Biochemist: Which surface of the archaeal proteasome alpha subunit does this 76-residue minibinder cover?

The target sequence is: MYPVSPQAYDRAITVFSPDGRLFQVEYAKEAVKRGATAVGVVTKDGIVLAAIKNAPSRLLVPESLKKIFEIDSHIATTASGLIADARRLVDIARLEAQKHKLSYSEPASVEMIARNLCDIMQVYTQYGGIRPFGVSLLIGGFEDNEPKLFEAEPSGALTGFKADAIGMGKKEAEEFFEKEYKEGMGIDEGIALAIAALKKTSADSLTAGKVEVSIATSKKKEFAVLSEKEVEKHLKG

The starting binder is: GFSEDDRQDVKLMLEVFFDHHGAPELIETALEIVDNQDPDDTFEDVLEVLVEFVKDEGMSEEFVQRFINFFYTFFQ

The predicted pose of the binder on its target:
């Protein structure tokens, strides 16, 4: 009987456990709540994604940590929760973006990619023998000339936002955005707002090496990572 | 394999599990165990050491089985 095989465990836990599929989704949400804070801000002329890098060791060089992943030049994502799960979803999204481009000779829309990921995540809440993804995603980018931001939750729920947060600082960042977000902001104001939200949620002083910021603007519509110097300038304000 | 990303995810779920099941005092040592494992260790190698730790702390047979079942759900 012991050890129980992984396959026998999966079937038994899903079918007979009082913890069933509902408690597995609850555990996935707990993983997200303990994850590093990330935020997204839509502006009139762009989209900002920003994330806190929590180095697992003092010896790890912070720039070797990557928190914001490109799906295509015009679509990027960041995640809170289980890192391996996030990377698996990013790989799936990248493949879907490439397939769309090959089939239709045009870039995939941000919403289509986000919806495809949420559909996959939802499937993983419904089948016995598999567990939910333990991650939330912020997915941002340009859809034609319009910047867009979506949140994908472990349940497979998809929601669009003007500004949003995931991870341990979600509640504090949401309260901050409710007070400070203003229609018609430009990209520089959006960067400042995103970094201010991360500062608000952090117990310790943030340094430029502990924050990653990536933006896309209506002029270029391609994501670019801000330098440490650019991040440091906003952290001083 | 058992990448650095996998290692960080195991550490996160150790925090979740021990807090949820009323044993937060085990978290710090459990995280150290993961950090001290050989980079070439498999998930099963790491889990085996963690299970032995949980038993050595005097946790019940039921707790130990729940711990084993939980981690196989999330990492297999």
């Amino acid at each position: 009987m012991y050890p129980v095989s992984p396959q026998a465990y999966d079937r038994a836990i899903t079918v007979f456990s009082p913890d069933g599929r509902l408690f597995q989704v609850e555990y996935a949400k707990e993983a997200v709540k303990r994850g590093a804070t990330a935020v997204g801000v839509v502006t009139k002329d762009g989209i900002v994604l920003a994330a806190i890098k929590n180095a697992p060791s003092r010896l790890l060089v912070p720039e070797s940590l990557k928190k914001i992943f490109e799906i295509d030049s015009h679509i990027a994502t960041t995640a809170s929760g289980l890192i391996a799960d996030a990377r698996r979803l990013v790989d799936i999204a990248r493949l879907e973006a490439q397939k769309h481009k090959l089939s239709y000779s045009e870039p995939a829309s941000v919403e289509m990619i986000a919806r495809n990921l949420c559909d996959i995540m939802q499937v993983y809440t419904q089948y016995g023998g598999i567990r939910p993804f333990g991650v939330s995603l912020l997915i941002g980018g340009f859809e034609d000339n319009e910047p867009k931001l979506f949140e994908a939750e472990p349940s497979g729920a998809l929601t669009g936002f003007k500004a949003d947060a995931i991870g341990m600082g979600k509640k504090e960042a949401e309260e901050f955005f409710e007070k400070e977000y203003k229609e018609g902001m430009g990209i520089d104001e959006g960067i400042a707002l995103a970094i201010a939200a991360l500062k608000k949620t952090s117990a310790d002083s943030l340094t430029a090496g502990k924050v990653e910021v990536s933006i896309a603007t209506s002029k270029k519509k391609e994501f670019a990572v801000l330098s440490e110097k650019e991040v440091e300038k906003h952290l001083k304000g | 394999g058992f990448s650095e990303d996998d290692r960080q995810d195991v550490k996160l779920m150790l925090e979740v599990f021990f807090d949820h099941h009323g044993a937060p005092e085990l978290i710090e040592t459990a995280l150290e165990i993961v950090d001290n494992q050989d980079p070439d260790d498999t998930f099963e190698d790491v889990l085996e050491v963690l299970v032995e730790f949980v038993k050595d702390e005097g946790m019940s047979e039921e707790f130990v089985q729940r711990f084993i079942n939980f981690f196989y759900t999330f990492f297999q």

Structural biologist: It covers the target helix bearing Tyr27, Glu30 and Arg34, the neighbouring patch from Gly81 to Arg87, and a loop at Arg131, using its own first and fourth helices. All structures and outcomes here come from computation, not experiment.

Biochemist: Call the best design so far the baseline. Does changing binder histidine 20 to methionine help or hurt?

Structural biologist: It helps greatly in the prediction and becomes the baseline. On the first helix, His20 touches only target Tyr27, whereas Met20 also lies against Glu26 and Glu30. Binder Met13, Phe17 and His21 gain packing on Tyr27 too. A long, flexible, nonpolar side chain probably suits that ring and the glutamates' carbon stems.

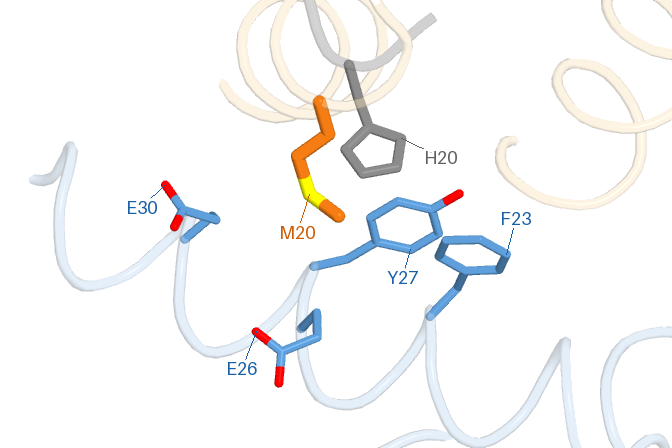
Histidine 20 to methionine, with the old side chain gray, the new one orange, and target Phe23, Glu26, Tyr27 and Glu30 blue. Throughout, dashed lines are the polar contacts of just the one model drawn; the text goes by what most predictions agree on, which may be fewer bonds.

Biochemist: What happens to affinity with glutamine 8 to phenylalanine plus glutamate 44 to threonine?

Structural biologist: Predicted affinity falls. On the first helix, Phe8 meets the same target residues as glutamine, Pro56 and Ile83. On the third, Thr44 gives up a hydrogen bond to target Gln7. Either substitution could be responsible.

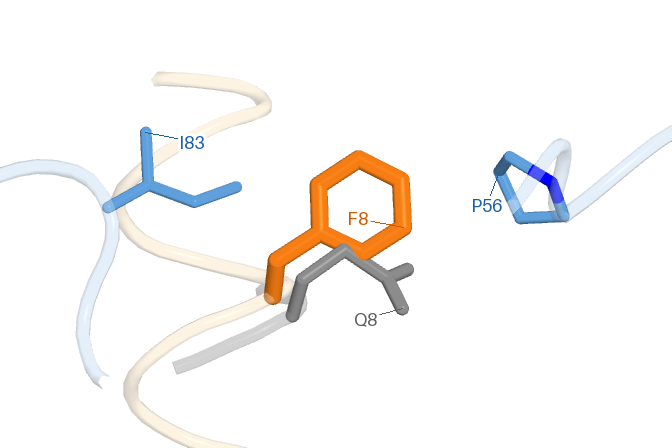
Glutamine 8 to phenylalanine, beside target Pro56 and Ile83.

Biochemist: Does the phenylalanine 70 to isoleucine mutant hold on as well as the baseline?

Structural biologist: No, it is predicted to hold less well. Both side chains reach target Tyr27 from the fourth helix, but a broad ring may cover that tyrosine better than a smaller, branched group.

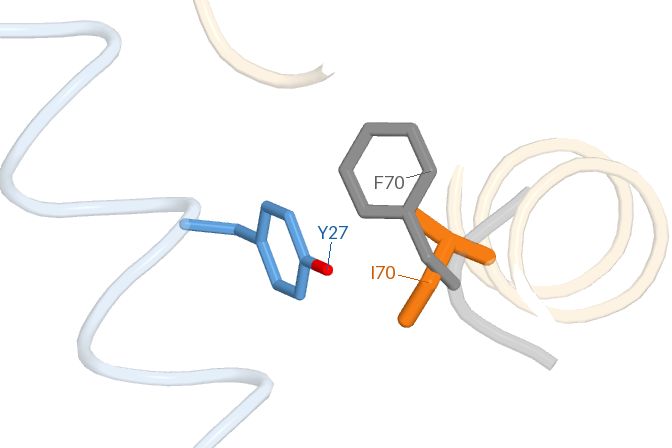
Phenylalanine 70 to isoleucine, beside target Tyr27.

Biochemist: Is histidine 21 to phenylalanine an improvement?

Structural biologist: No, a large predicted step backward. His21 touches target Phe23 and Tyr27 and hydrogen-bonds to the latter. Phe21 keeps only the Tyr27 packing, the binder shifts, and its Met13, Val16 and Phe17 leave that tyrosine. The hydrogen bond may position the whole first helix.

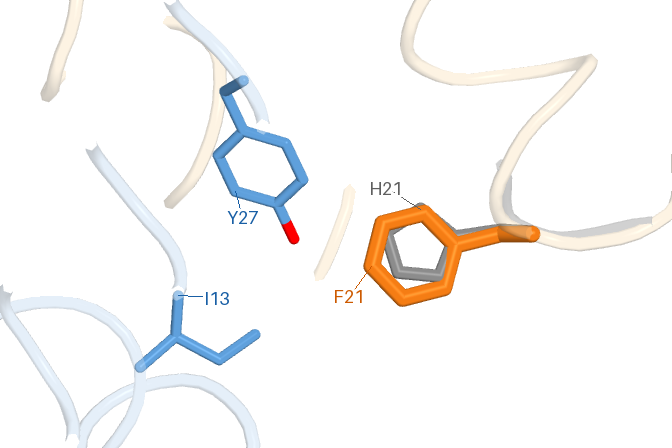
Histidine 21 to phenylalanine near target Ile13 and Tyr27, with the old binder laid onto the new pose.

Biochemist: Would you expect methionine 20 to asparagine to loosen the hold?

Structural biologist: Yes, the modelled hold loosens sharply, and the binder has no reliable placement. Short, polar asparagine presumably cannot replace methionine's packing across target Glu26, Tyr27 and Glu30.

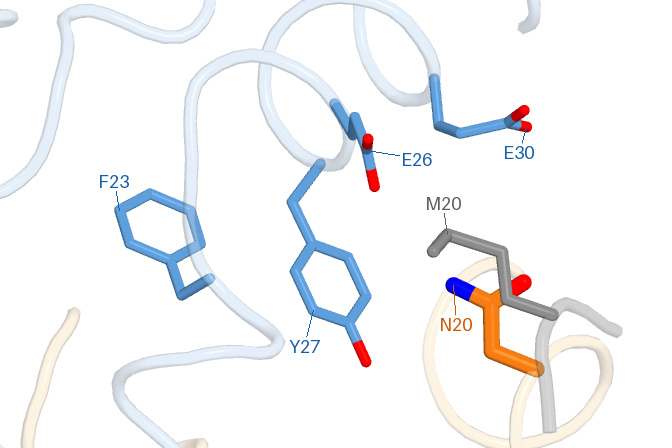
Methionine 20 to asparagine, with target Phe23, Glu26, Tyr27 and Glu30.

Biochemist: Does threonine 73 to tyrosine help or hurt?

Structural biologist: It hurts predicted binding badly. On the fourth helix, both residues touch target Gln24 and Arg131, but tyrosine trades a backbone hydrogen bond with Arg131 for a hydrogen bond with Gln24. Binder His21 also loses its packing on target Tyr27, so the bulky ring may disturb the surrounding fit.

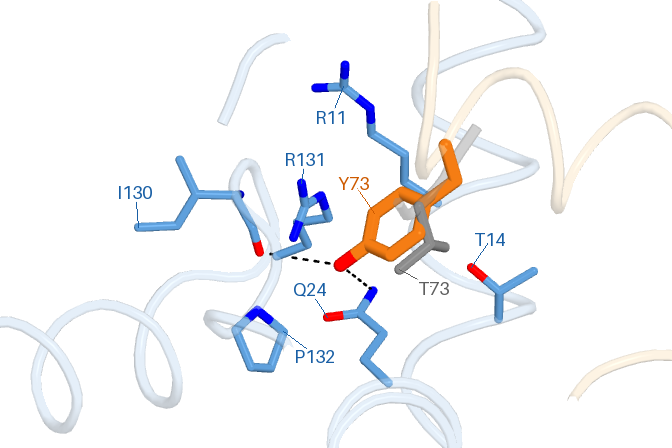
Threonine 73 to tyrosine, among target residues including Gln24, Arg131 and Pro132.

Biochemist: How does affinity respond to aspartate 45 to glutamate?

Structural biologist: Computed affinity falls. The binder shifts, yet neither residue makes steady contact with the target from this third-helix position, so the contacts don't explain the loss.

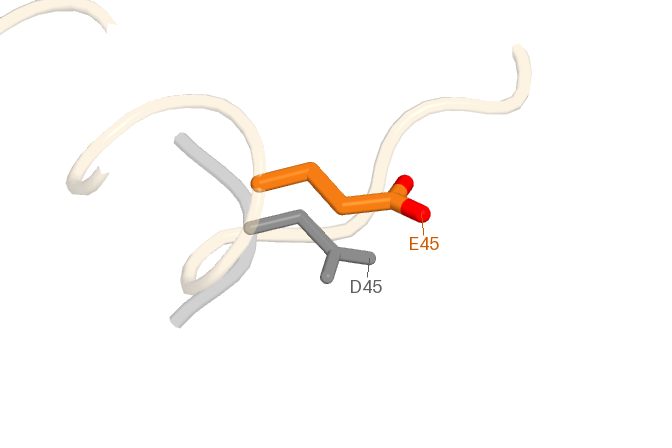
Aspartate 45 to glutamate, with no target residue close enough to draw.

Biochemist: With aspartate 5 to lysine and methionine 20 to leucine, does the binder hold on as well?

Structural biologist: No, its predicted hold is far weaker. On the first helix, Asp5 forms a salt bridge with target Arg87, while Lys5 puts like charges together. Leu20 keeps target Tyr27 but misses Glu26 and Glu30, and the binder moves. Repulsion and shorter reach are both plausible causes, inseparable here.

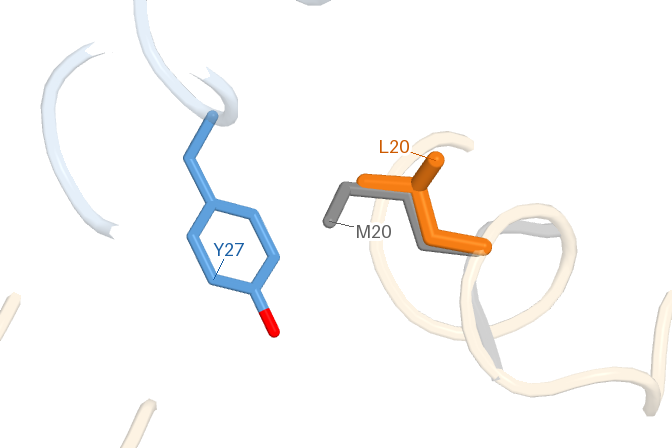
Methionine 20 to leucine beside target Tyr27, with the old binder laid onto the new pose.

Biochemist: Does histidine 21 to phenylalanine together with asparagine 69 to arginine improve on the baseline?

Structural biologist: No, it is a major predicted setback, with no trustworthy bound structure. In the baseline, fourth-helix Asn69 hydrogen-bonds to target Thr14, and His21 to target Tyr27. Phe21 does badly alone, so arginine's share is unknown.

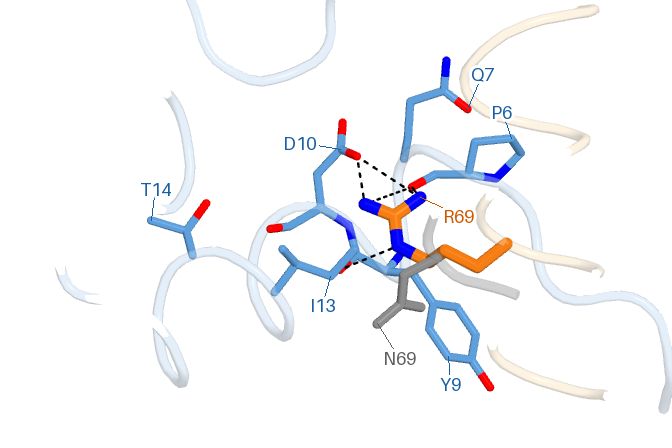
Asparagine 69 to arginine, near target residues including Tyr9, Asp10 and Thr14.

Biochemist: Should leucine 12 to tryptophan loosen the grip?

Structural biologist: Yes, severely, by the prediction, which cannot place this mutant with confidence. Leu12 nestles from the first helix against target Ala31, Arg34 and Gly81, a space probably too tight for tryptophan.

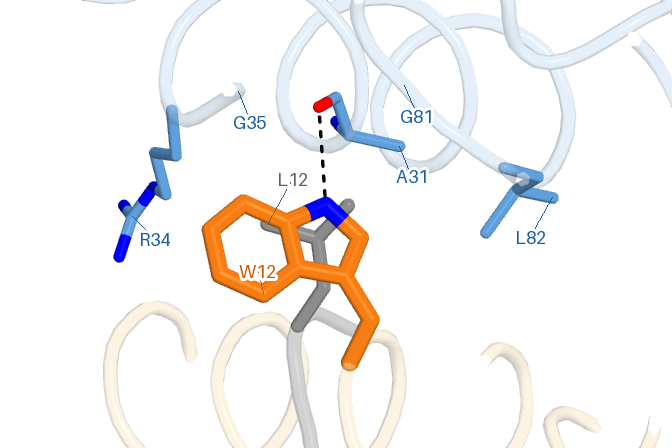
Leucine 12 to tryptophan, with target Ala31, Arg34, Gly35, Gly81 and Leu82.

Biochemist: Do glutamate 15 to aspartate and glutamine 65 to histidine together help or hurt?

Structural biologist: They are predicted to hurt. First-helix Glu15 only grazes target Arg34, whereas Asp15 makes a salt bridge and a backbone hydrogen bond with it. Fourth-helix position 65 has no lasting target contact either way, though neighbouring Arg66 leaves target Phe23. These mixed changes offer no clear explanation.

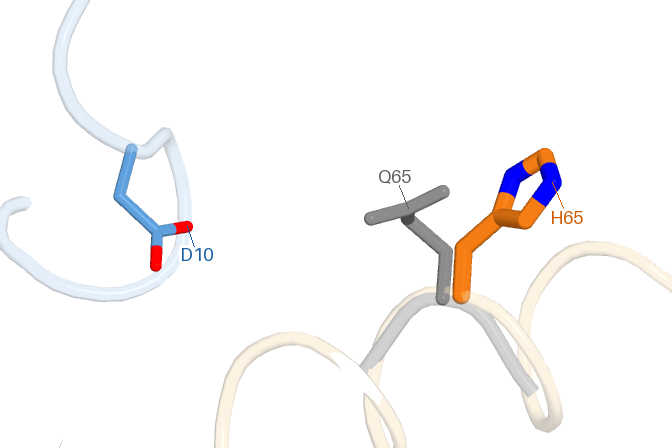
Glutamine 65 to histidine, near target Asp10.

Biochemist: What does histidine 21 to tyrosine do to affinity?

Structural biologist: Predicted affinity falls steeply, and the binder's position becomes uncertain. Tyrosine can hydrogen-bond, but, like phenylalanine, it probably lacks the size and geometry that suit histidine to target Phe23 and Tyr27.

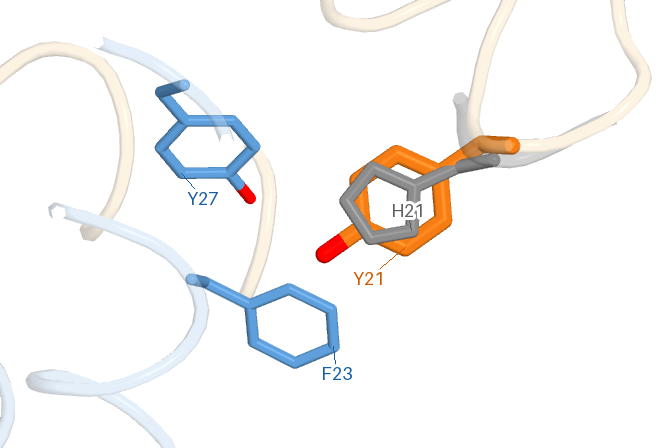
Histidine 21 to tyrosine beside target Phe23 and Tyr27, with the mutant laid onto the earlier design's pose.

Biochemist: Does a mutant with tyrosine 72 to arginine and glutamine 76 to phenylalanine hold on as well?

Structural biologist: Yes, and even better in the prediction, so both join Met20 in the baseline. Fourth-helix Tyr72 touches target Gln7, and terminal Gln76 hydrogen-bonds to target Arg11, but neither replacement has a steady target partner. Binder Phe74 gains a backbone hydrogen bond to target Arg131. The helix end may settle better, though neither substitution can be credited alone.

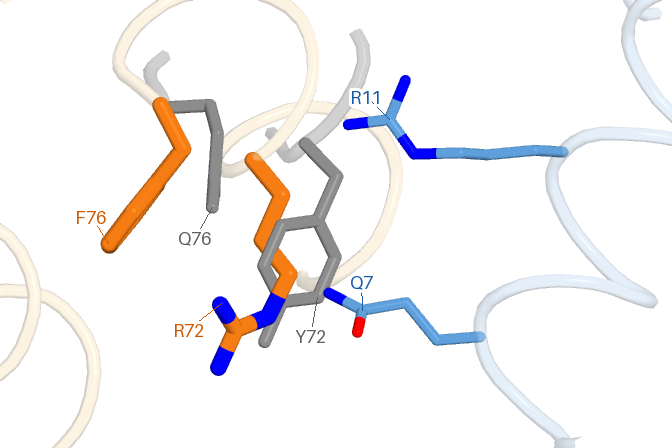
Tyrosine 72 to arginine and glutamine 76 to phenylalanine, with target Gln7 and Arg11.

Biochemist: Is phenylalanine 74 to tryptophan an improvement on that baseline?

Structural biologist: Yes, a predicted improvement, and it is carried forward. Phe74 contacts target Tyr27, Leu82 and Arg131. Trp74 keeps those, reaches Gln24, Ala28, Pro132 and Gly134, and hydrogen-bonds to Gln24. The larger ring, with its NH donor, seems to fill this pocket better, although binder Thr73 loses some contact.

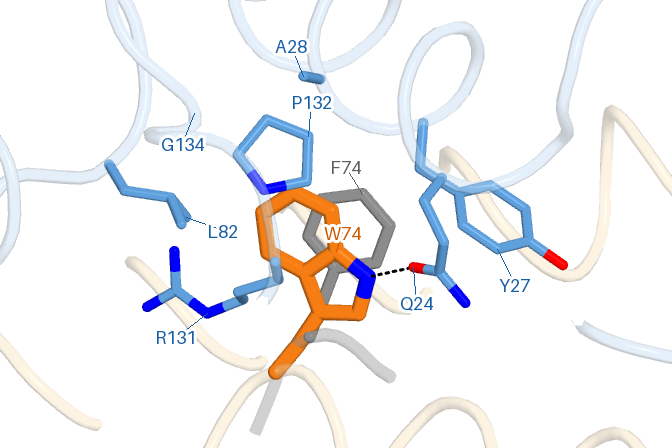
Phenylalanine 74 to tryptophan, among target Gln24, Tyr27, Ala28, Leu82, Arg131, Pro132 and Gly134.

Biochemist: Would valine 16 to isoleucine loosen the hold?

Structural biologist: No, the expected hold is about unchanged, and the baseline keeps valine. Ile16 adds target Arg34 to valine's Tyr27, Glu30 and Ala31. However, binder Glu15 loses a salt bridge to Arg34, and binder Phe17 and Met20 lose some packing, which may cancel the gain.

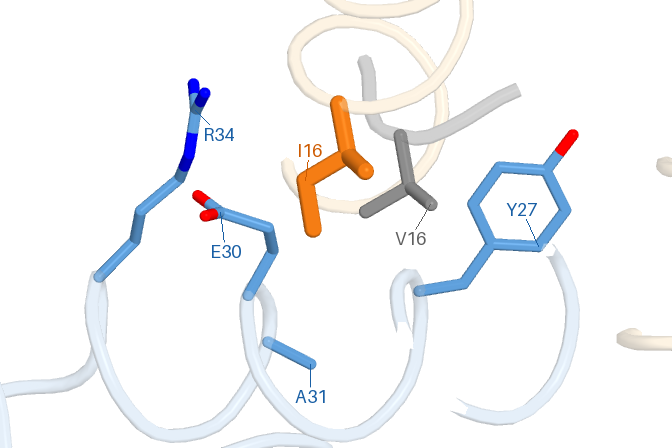
Valine 16 to isoleucine, beside target Tyr27, Glu30, Ala31 and Arg34.

Biochemist: What happens to affinity with glutamate 62 to arginine?

Structural biologist: Modelled affinity drops a long way. Fourth-helix Glu62 forms a salt bridge with target Arg11, while Arg62 finds no stable target contact and the binder shifts. That charge pair probably helps anchor the helix.

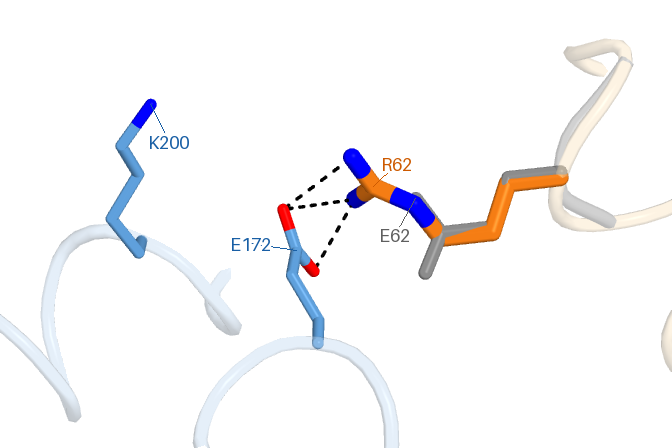
Glutamate 62 to arginine near target Glu172 and Lys200, with the old binder laid onto the new pose.

Biochemist: Which design comes out best overall?

Structural biologist: The one carrying Met20, Arg72, Trp74 and Phe76. It is predicted to bind far better than the start, with a confidently modelled interface.

Its sequence is: GFSEDDRQDVKLMLEVFFDMHGAPELIETALEIVDNQDPDDTFEDVLEVLVEFVKDEGMSEEFVQRFINFFRTWFF

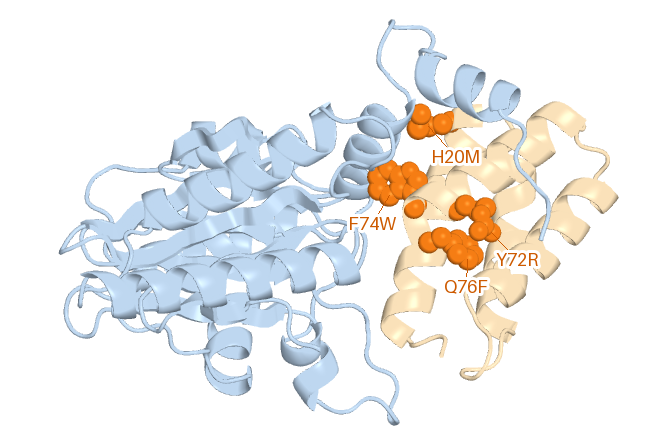
The whole final complex, with the target pale blue, the binder pale orange, and side chains that differ from the start as orange spheres.

Biochemist: What does this target want from a binder?

Structural biologist: The predictions favor surrounding target Tyr27 with a flexible, nonpolar Met20, a hydrogen-bonding Hi​s21, an aromatic Phe70 and a large Trp74 that also reaches the Arg131 loop. Binder positions 12 and 16 suit modest aliphatic side chains, and Arg72 with Phe76 is favored as a pair. Around this core, binder acids meet target arginines: Asp5 with Arg87, Glu15 and Asp19 with Arg34, and Glu62 with Arg11. Binder Asp9, never varied, hydrogen-bonds to the target backbone at Ile83 and Ala84.

They argue against reversing those charges, shortening binder residue 20, removing the ring at 70, or placing large aromatic rings at 12, 21 or 73.